Biochemist: The target is an Immunity protein 52 domain-containing protein from Herbaspirillum.

Target sequence: MRHLLFSTESPTNSTFSLEWSKVPALAEKKSVVRLIESLLPIWPAPFVSVSEARYEAIHKVFDDRPGVGWMLYLPRTINTQQVPEAQELIAVHDKDGGQQGTIIVSIRDEPFSVDNEEHIKVAASIEMRLVEHDLLPRYSDL

Starting minibinder: MPAIFKSLKKTVELLKEYGADPEEVKFKLSDEMIKRVHKMMPKEIQEKYSVEDMRKNGLLAPFVDYLKILAQ

Predicted structure:
């Protein structure tokens, strides 16, 4: 079961999460990327993660931070030198054309699976690299 | 329509475009915002879904029910 985890800034520091299953169109990377891009104008967020519940529960590296899983959006410019383990980095632009943030894609060529040990290793390595560069926020700081 | 309800409506519409059933998608906000959203809903929805139901199972199923009431 895949889910999106949003954290939206509000007067009460709200978080926002979506969880879904059995949506074949959302098994494709491009469709998930477009969904993230479409949701950000509705729910501005300090991060968006796309993962499976089991990855977040038992495989992510840092309990007090969002995991990457399949994808993690951060409202930062992030380049390949900072996160070479990411298989794709997608710039998200605001309405004025400036870069609003970056979608970090752990696995480019197929859907992320928590049953695939290599997928887990790639996602975990990205999380460690993000912390090394002070790019992965703690929930408490949001 | 309150601004947060407009955002929820857009979210429901977007999920339908992707072929997702919004009533099966768990959409959650903070406990404080869930209490606020619950208070803003009509009594029929408040009686059908407790604050705890919305906290555990998300806001989209109750919100879709609300949209059905408006369409009547």
């Amino acid at each position: 079961m895949r889910h999106l985890l949003f954290s939206t800034e509000s007067p009460t520091n709200s978080t926002f999460s979506l969880e879904w299953s059995k949506v074949p169109a959302l098994a494709e990377k491009k469709s998930v990327v477009r969904l993230i891009e479409s949701l950000l104008p509705i729910w501005p967020a300090p991060f968006v993660s796309v993962s499976e519940a089991r990855y977040e529960a038992i495989h992510k590296v840092f309990d007090d931070r969002p995991g990457v899983g399949w994808m993690l959006y951060l409202p930062r410019t992030i380049n390949t030198q900072q996160v070479p383990e990411a298989q794709e980095l997608i710039a998200v632009h605001d309405k004025d054309g400036g870069q609003q943030g970056t979608i970090i894609v752990s696995i480019r060529d197929e859907p992320f699976s928590v049953d695939n040990e290599e997928h887990i290793k790639v996602a975990a390595s990205i999380e460690m690299r993000l912390v090394e560069h002070d790019l992965l926020p703690r929930y408490s700081d949001l | 329509m309150p601004a947060i309800f407009k955002s929820l409506k857009k979210t429901v519409e977007l999920l339908k475009e992707y072929g997702a059933d919004p009533e099966e998608v768990k959409f959650k906000l903070s406990d404080e915002m869930i209490k606020r959203v619950h208070k803003m809903m009509p009594k029929e929805i408040q009686e059908k879904y407790s604050v705890e139901d919305m906290r555990k199972n998300g806001l989209l199923a109750p919100f879709v029910d609300y949209l059905k009431i408006l369409a009547q």

Structural biologist: All the structures and binding outcomes here are computed predictions, not measurements.

Biochemist: What happens with I4V+E24W in the binder?

Structural biologist: That candidate scores far below the starting design, which remains our template. W24 spreads over target L18, E19, W20 and V23 and pairs with the E19 backbone, while V4 nearly loses touch with target W43. Binder strand residues K26 and K28 lose their backbone hydrogen bonds to target E19 and S17, which may outweigh the added packing.

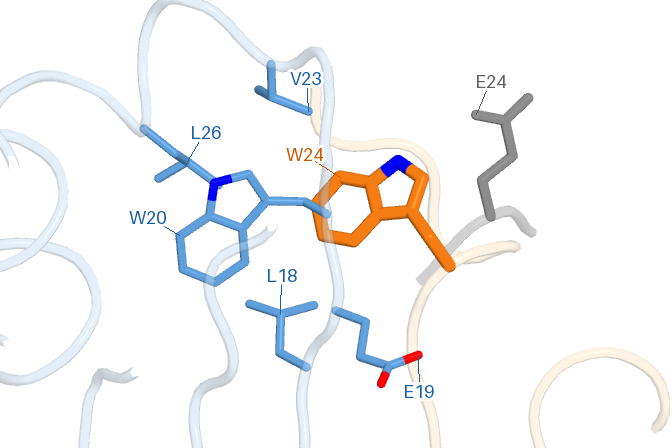
E24W beside target L18, E19, W20 and V23, with the old side chain gray, the new one orange and target residues blue. These views use one predicted model apiece and draw its polar contacts as dashes; only those that persist from model to model count as bonds in the text.

Biochemist: What about A20E+V25H, both in a loop?

Structural biologist: The pair is expected to reduce affinity. E20 settles against target V23, and H25 keeps the valine's contact with target L18 while adding W20 and a hydrogen bond to the E19 backbone. Binder Y18 loses target R34. Putting polar groups against nonpolar side chains may cost more than these contacts return.

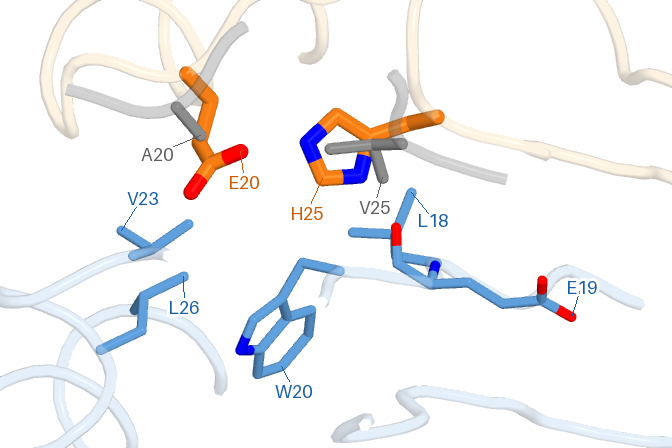
V25H and A20E with target L18, E19, W20 and V23.

Biochemist: How does S7E+Y18F+S30P fare?

Structural biologist: The modelled interface improves, and this becomes the template. In the first helix, E7 reaches target I42 as well as W43. F18 stays against target L26, R34 and L35, giving up the tyrosine's S31 contact and hydrogen bond to the L35 backbone. Loop residue P30, like the serine, only grazes target T15. No single substitution can take the credit.

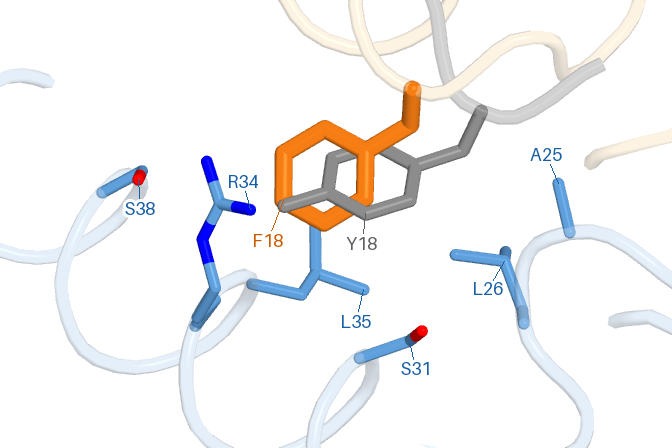
Y18F among target L26, S31, R34 and L35.

Biochemist: And L14I+F27L on that template?

Structural biologist: The calculation disfavors it. In the binder's strand, F27 spans target F16, L18 and W43, whereas leucine reaches only L18. Helix residue I14 keeps target S38 and exchanges L39 for I42. Lost aromatic packing is a plausible cause, though it isn't isolated.

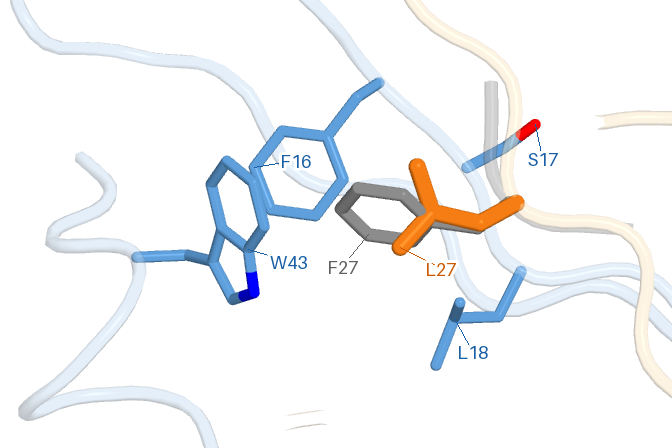
F27L beside target F16, L18 and W43.

Biochemist: What does L8F+F27K do?

Structural biologist: It scores below the template. Helix position 8 touches target W43 either way. K27 hydrogen-bonds to target S14 and retains F16 and W43, but not L18. The binder shifts, its strand pairing with target S17 and T15 instead of E19 and S17, perhaps because a charge suits that hydrophobic patch poorly.

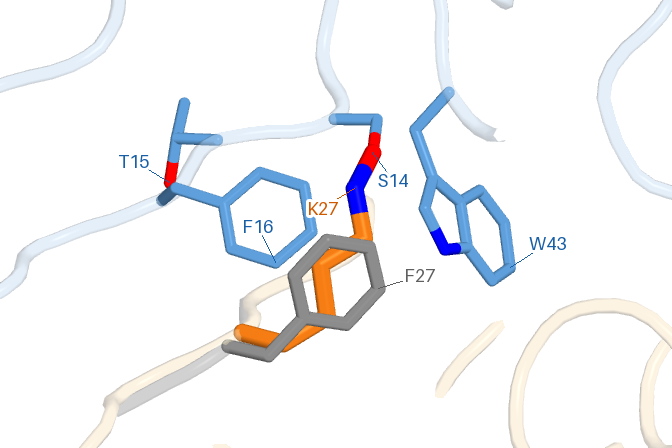
F27K with target S14, F16 and W43, the old binder overlaid on the new pose.

Biochemist: How about T11L+F18I, in the first helix?

Structural biologist: This is expected to enhance affinity, and both substitutions carry forward. L11 trades the threonine's hydrogen bond to target W43 for packing against target L18 and W43, a natural setting for leucine. I18 touches target S31 and L35, releasing L26 and R34. Meanwhile, binder E7 now hydrogen-bonds to W43, and binder E17 forms a salt bridge with target R34.

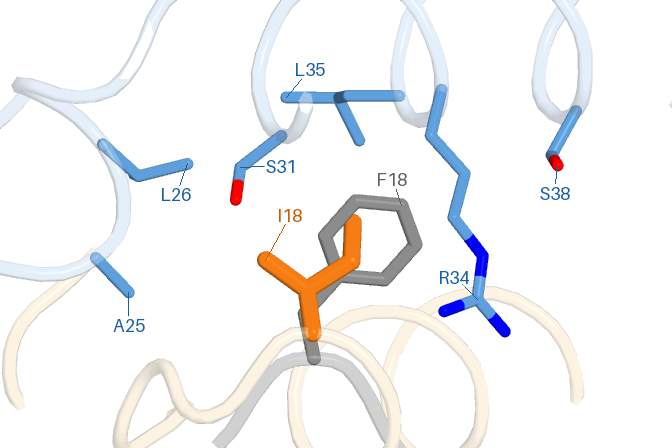
F18I among target L26, S31, R34 and L35.

Biochemist: What comes of L14I+I18F?

Structural biologist: It scores about level, so the template stays. F18 regains target L26 and R34, while I14 keeps target S38 but loses L35. Binder M33 picks up target T12 and N13, but the R34 salt bridge and some loop packing disappear. The gains and losses may simply cancel.

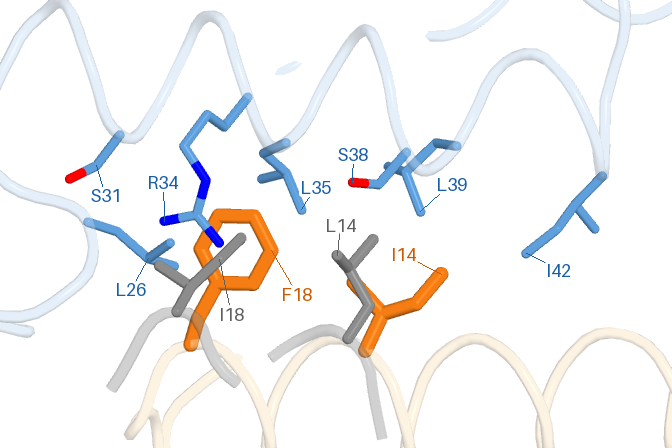
I18F and L14I with target L26, R34, L35 and S38.

Biochemist: And V25S+K28H?

Structural biologist: The modelled interface deteriorates. Binder position 25 moves from target L18 to F16. H28 lacks the lysine's salt bridge to target E19, and its backbone pairs with target T15 instead of S17. As the binder shifts, its E7 also leaves target W43. The original residues may help hold the strand in register.

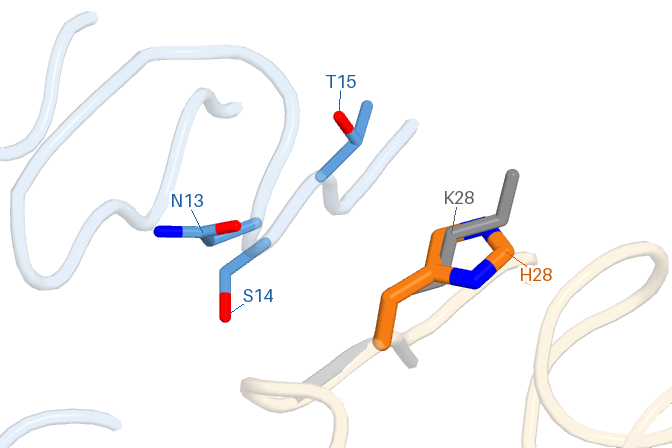
K28H near target N13, S14 and T15, the old binder overlaid on the new pose.

Biochemist: Where does L14I+L29M land?

Structural biologist: It scores above the template and replaces it. I14 again keeps target S38 without L35, and loop residue M29 rests on target F16 as the leucine does. Binder I18 moves from target L35 to R34. These small contact changes don't explain the gain.

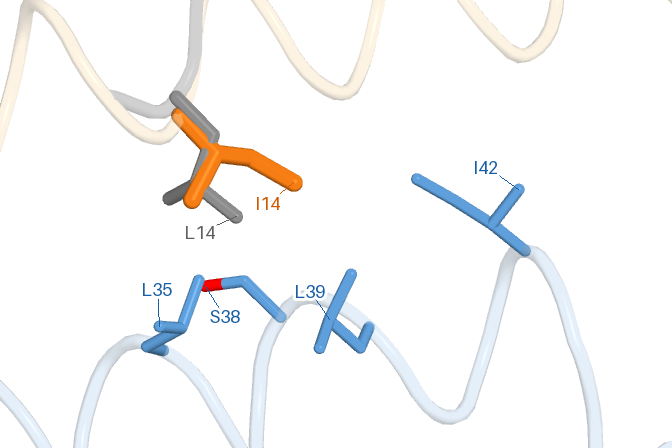
L14I beside target L35, S38, L39 and I42.

Biochemist: What is the result for L11N+F27N+M29V?

Structural biologist: It is strongly disfavored by the calculation. In the template, these binder positions together cover target F16, L18 and W43. The candidate cannot be placed reliably, so its contacts are unknown. Two polar asparagines and a shorter valine probably leave that hydrophobic surface without an adequate partner.

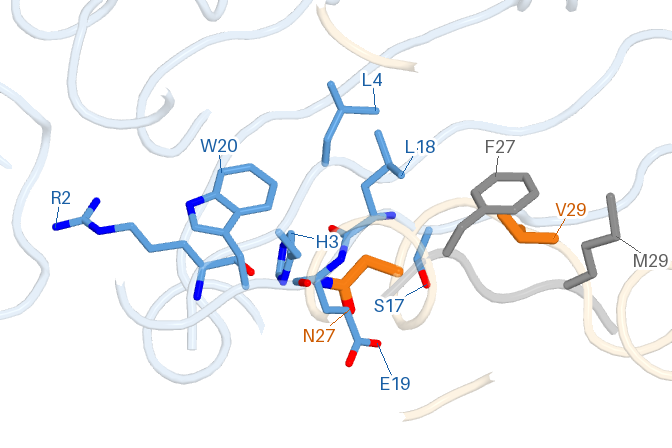
F27N and M29V near target S17, L18, E19 and W20, the candidate overlaid on the earlier design's pose.

Biochemist: How does F27Y+P30Y compare?

Structural biologist: It scores far below the template. Y27 keeps target F16 and L18 but loses W43, possibly because its hydroxyl is hard to accommodate. Y30 gives up the proline's contacts with target S14 and F16 and merely brushes T12. Binder M29 and M33 also come off F16.

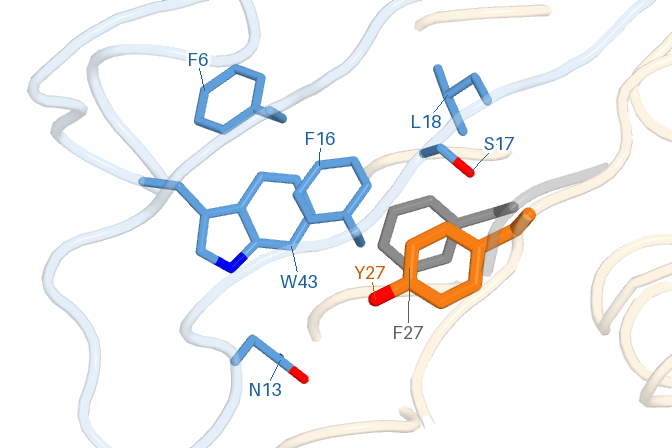
F27Y with target F6, F16, L18 and W43.

Biochemist: What about K10V+F27I?

Structural biologist: A large drop in affinity is expected. Helix position 10 still touches target I42, but I27 holds only target L18 and W43, missing F16. Binder L11 also loses W43, and binder A20 loses target L26. A branched side chain may be a poor stand-in for the flat ring, although K10V could contribute.

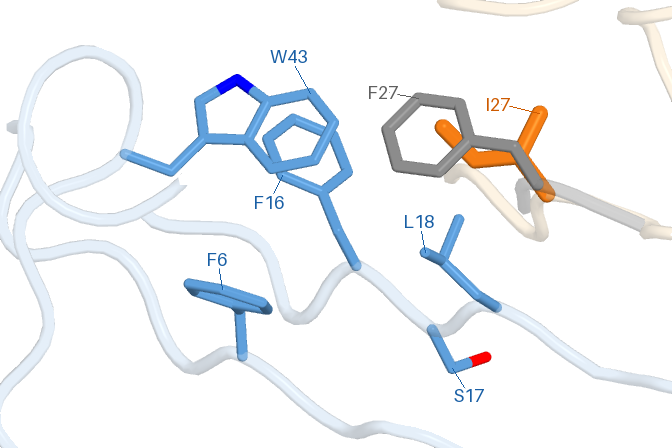
F27I with target F6, F16, L18 and W43.

Biochemist: And E7D+E17R, in the first helix?

Structural biologist: Predicted affinity is essentially unchanged, and the template stays. The shorter D7 still lies against target I42 and W43 but loses the hydrogen bond. R17 replaces the salt bridge with a positive charge near target R34. That suggests neither polar interaction is essential.

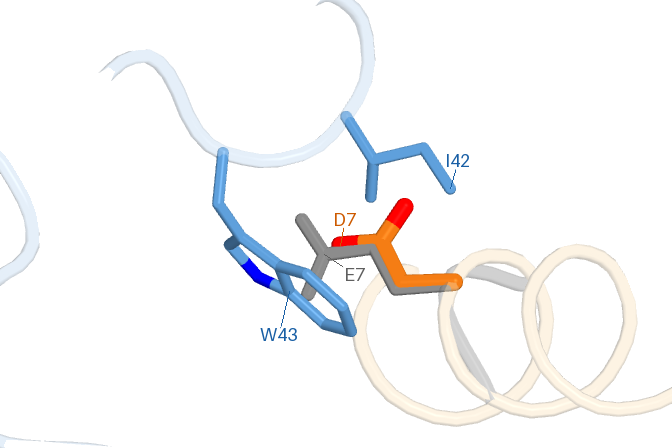
E7D beside target I42 and W43.

Biochemist: What does E7V+F27W give?

Structural biologist: The modelled interface deteriorates sharply. V7 retains target I42 and W43 without the hydrogen bond, and W27 touches target F16, L18 and W43 just as phenylalanine does. However, binder L11 loses W43 and binder A20 loses target L26, so the larger ring may disturb the surrounding fit.

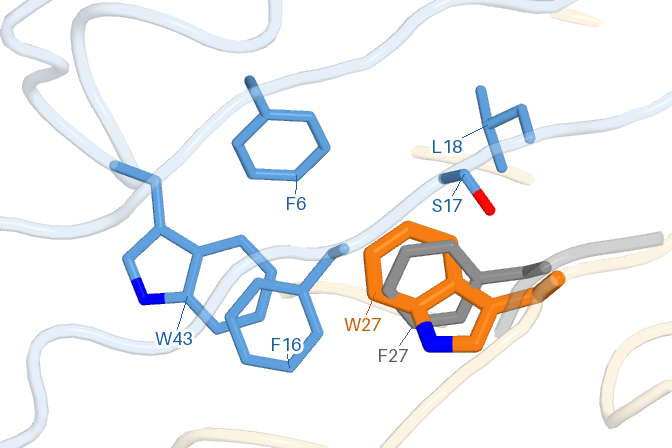
F27W with target F6, F16, L18 and W43.

Biochemist: How does I18Q+A20L do?

Structural biologist: The calculation strongly disfavors it. Q18 keeps target R34 and adds L35, while L20 touches target L26 as alanine does. The R34 salt bridge goes, as does binder K26's packing against target E19. Those losses hardly explain so large a drop; polarity at 18 or bulk at 20 may matter.

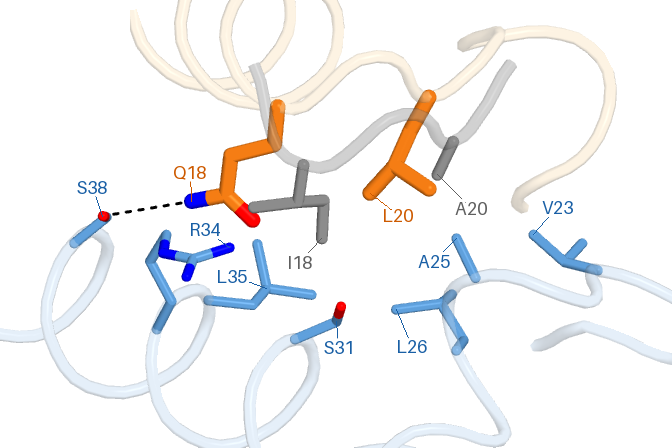
I18Q and A20L among target V23, L26, R34 and L35.

Biochemist: And V25A+K26E?

Structural biologist: That is expected to reduce affinity greatly. Binder position 25 slips from target L18 to F16, and the backbone at 26 pairs with target S17 instead of E19. Binder L11 also loses L18. A smaller hydrophobic anchor, repulsion between the new glutamate and target E19, or both could underlie the slip.

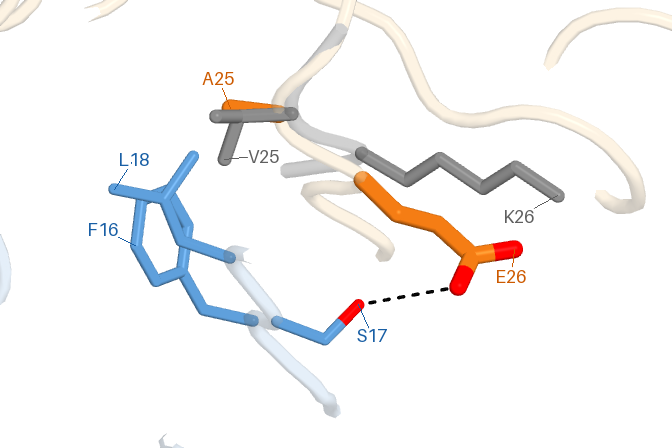
K26E and V25A with target F16, S17 and L18, the old binder overlaid on the new pose.

Biochemist: Which design comes out best overall?

Structural biologist: The template carrying S7E+T11L+L14I+Y18I+L29M+S30P, which scores far above the start and has a confidently predicted interface.

Its sequence: MPAIFKELKKLVEILKEIGADPEEVKFKMPDEMIKRVHKMMPKEIQEKYSVEDMRKNGLLAPFVDYLKILAQ

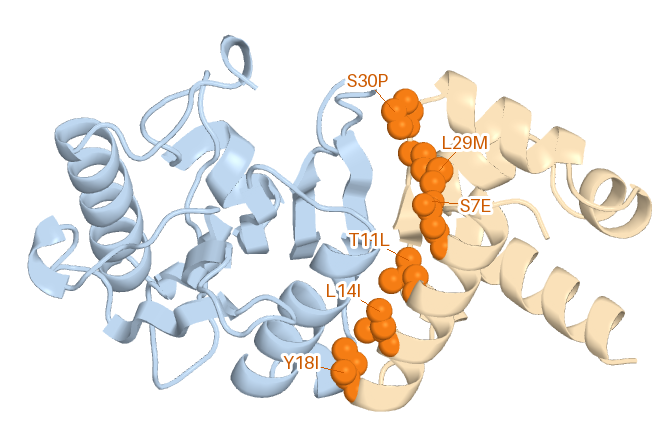
The whole final complex, with the target pale blue, the binder pale orange and side chains that differ from the start as orange spheres.

Biochemist: So what does this target want from a binder?

Structural biologist: The predictions favor hydrophobic cover for target F16, L18 and W43, supplied by binder F27 with leucine at 11, valine at 25, and M29, P30 and M33 around F16. They also favor a strand whose K26 and K28 pair with the backbone of target E19 and S17, keeping both lysines near the acidic E19.

Along the target's helices, they favor nonpolar side chains at binder positions 14 and 18 and a small alanine at 20, with E7 and K10 lying against target I42. The polar bonds made by binder E7 and E17 appear more negotiable.

Because substitutions come in groups, these individual preferences are inferences. Still, every candidate replacing F27 scores lower, whether the replacement is aliphatic, polar, charged or another aromatic. The predictions argue for keeping that phenylalanine and avoiding polar residues at 11 or 25, an acid at 26, and changes that pull the strand out of register.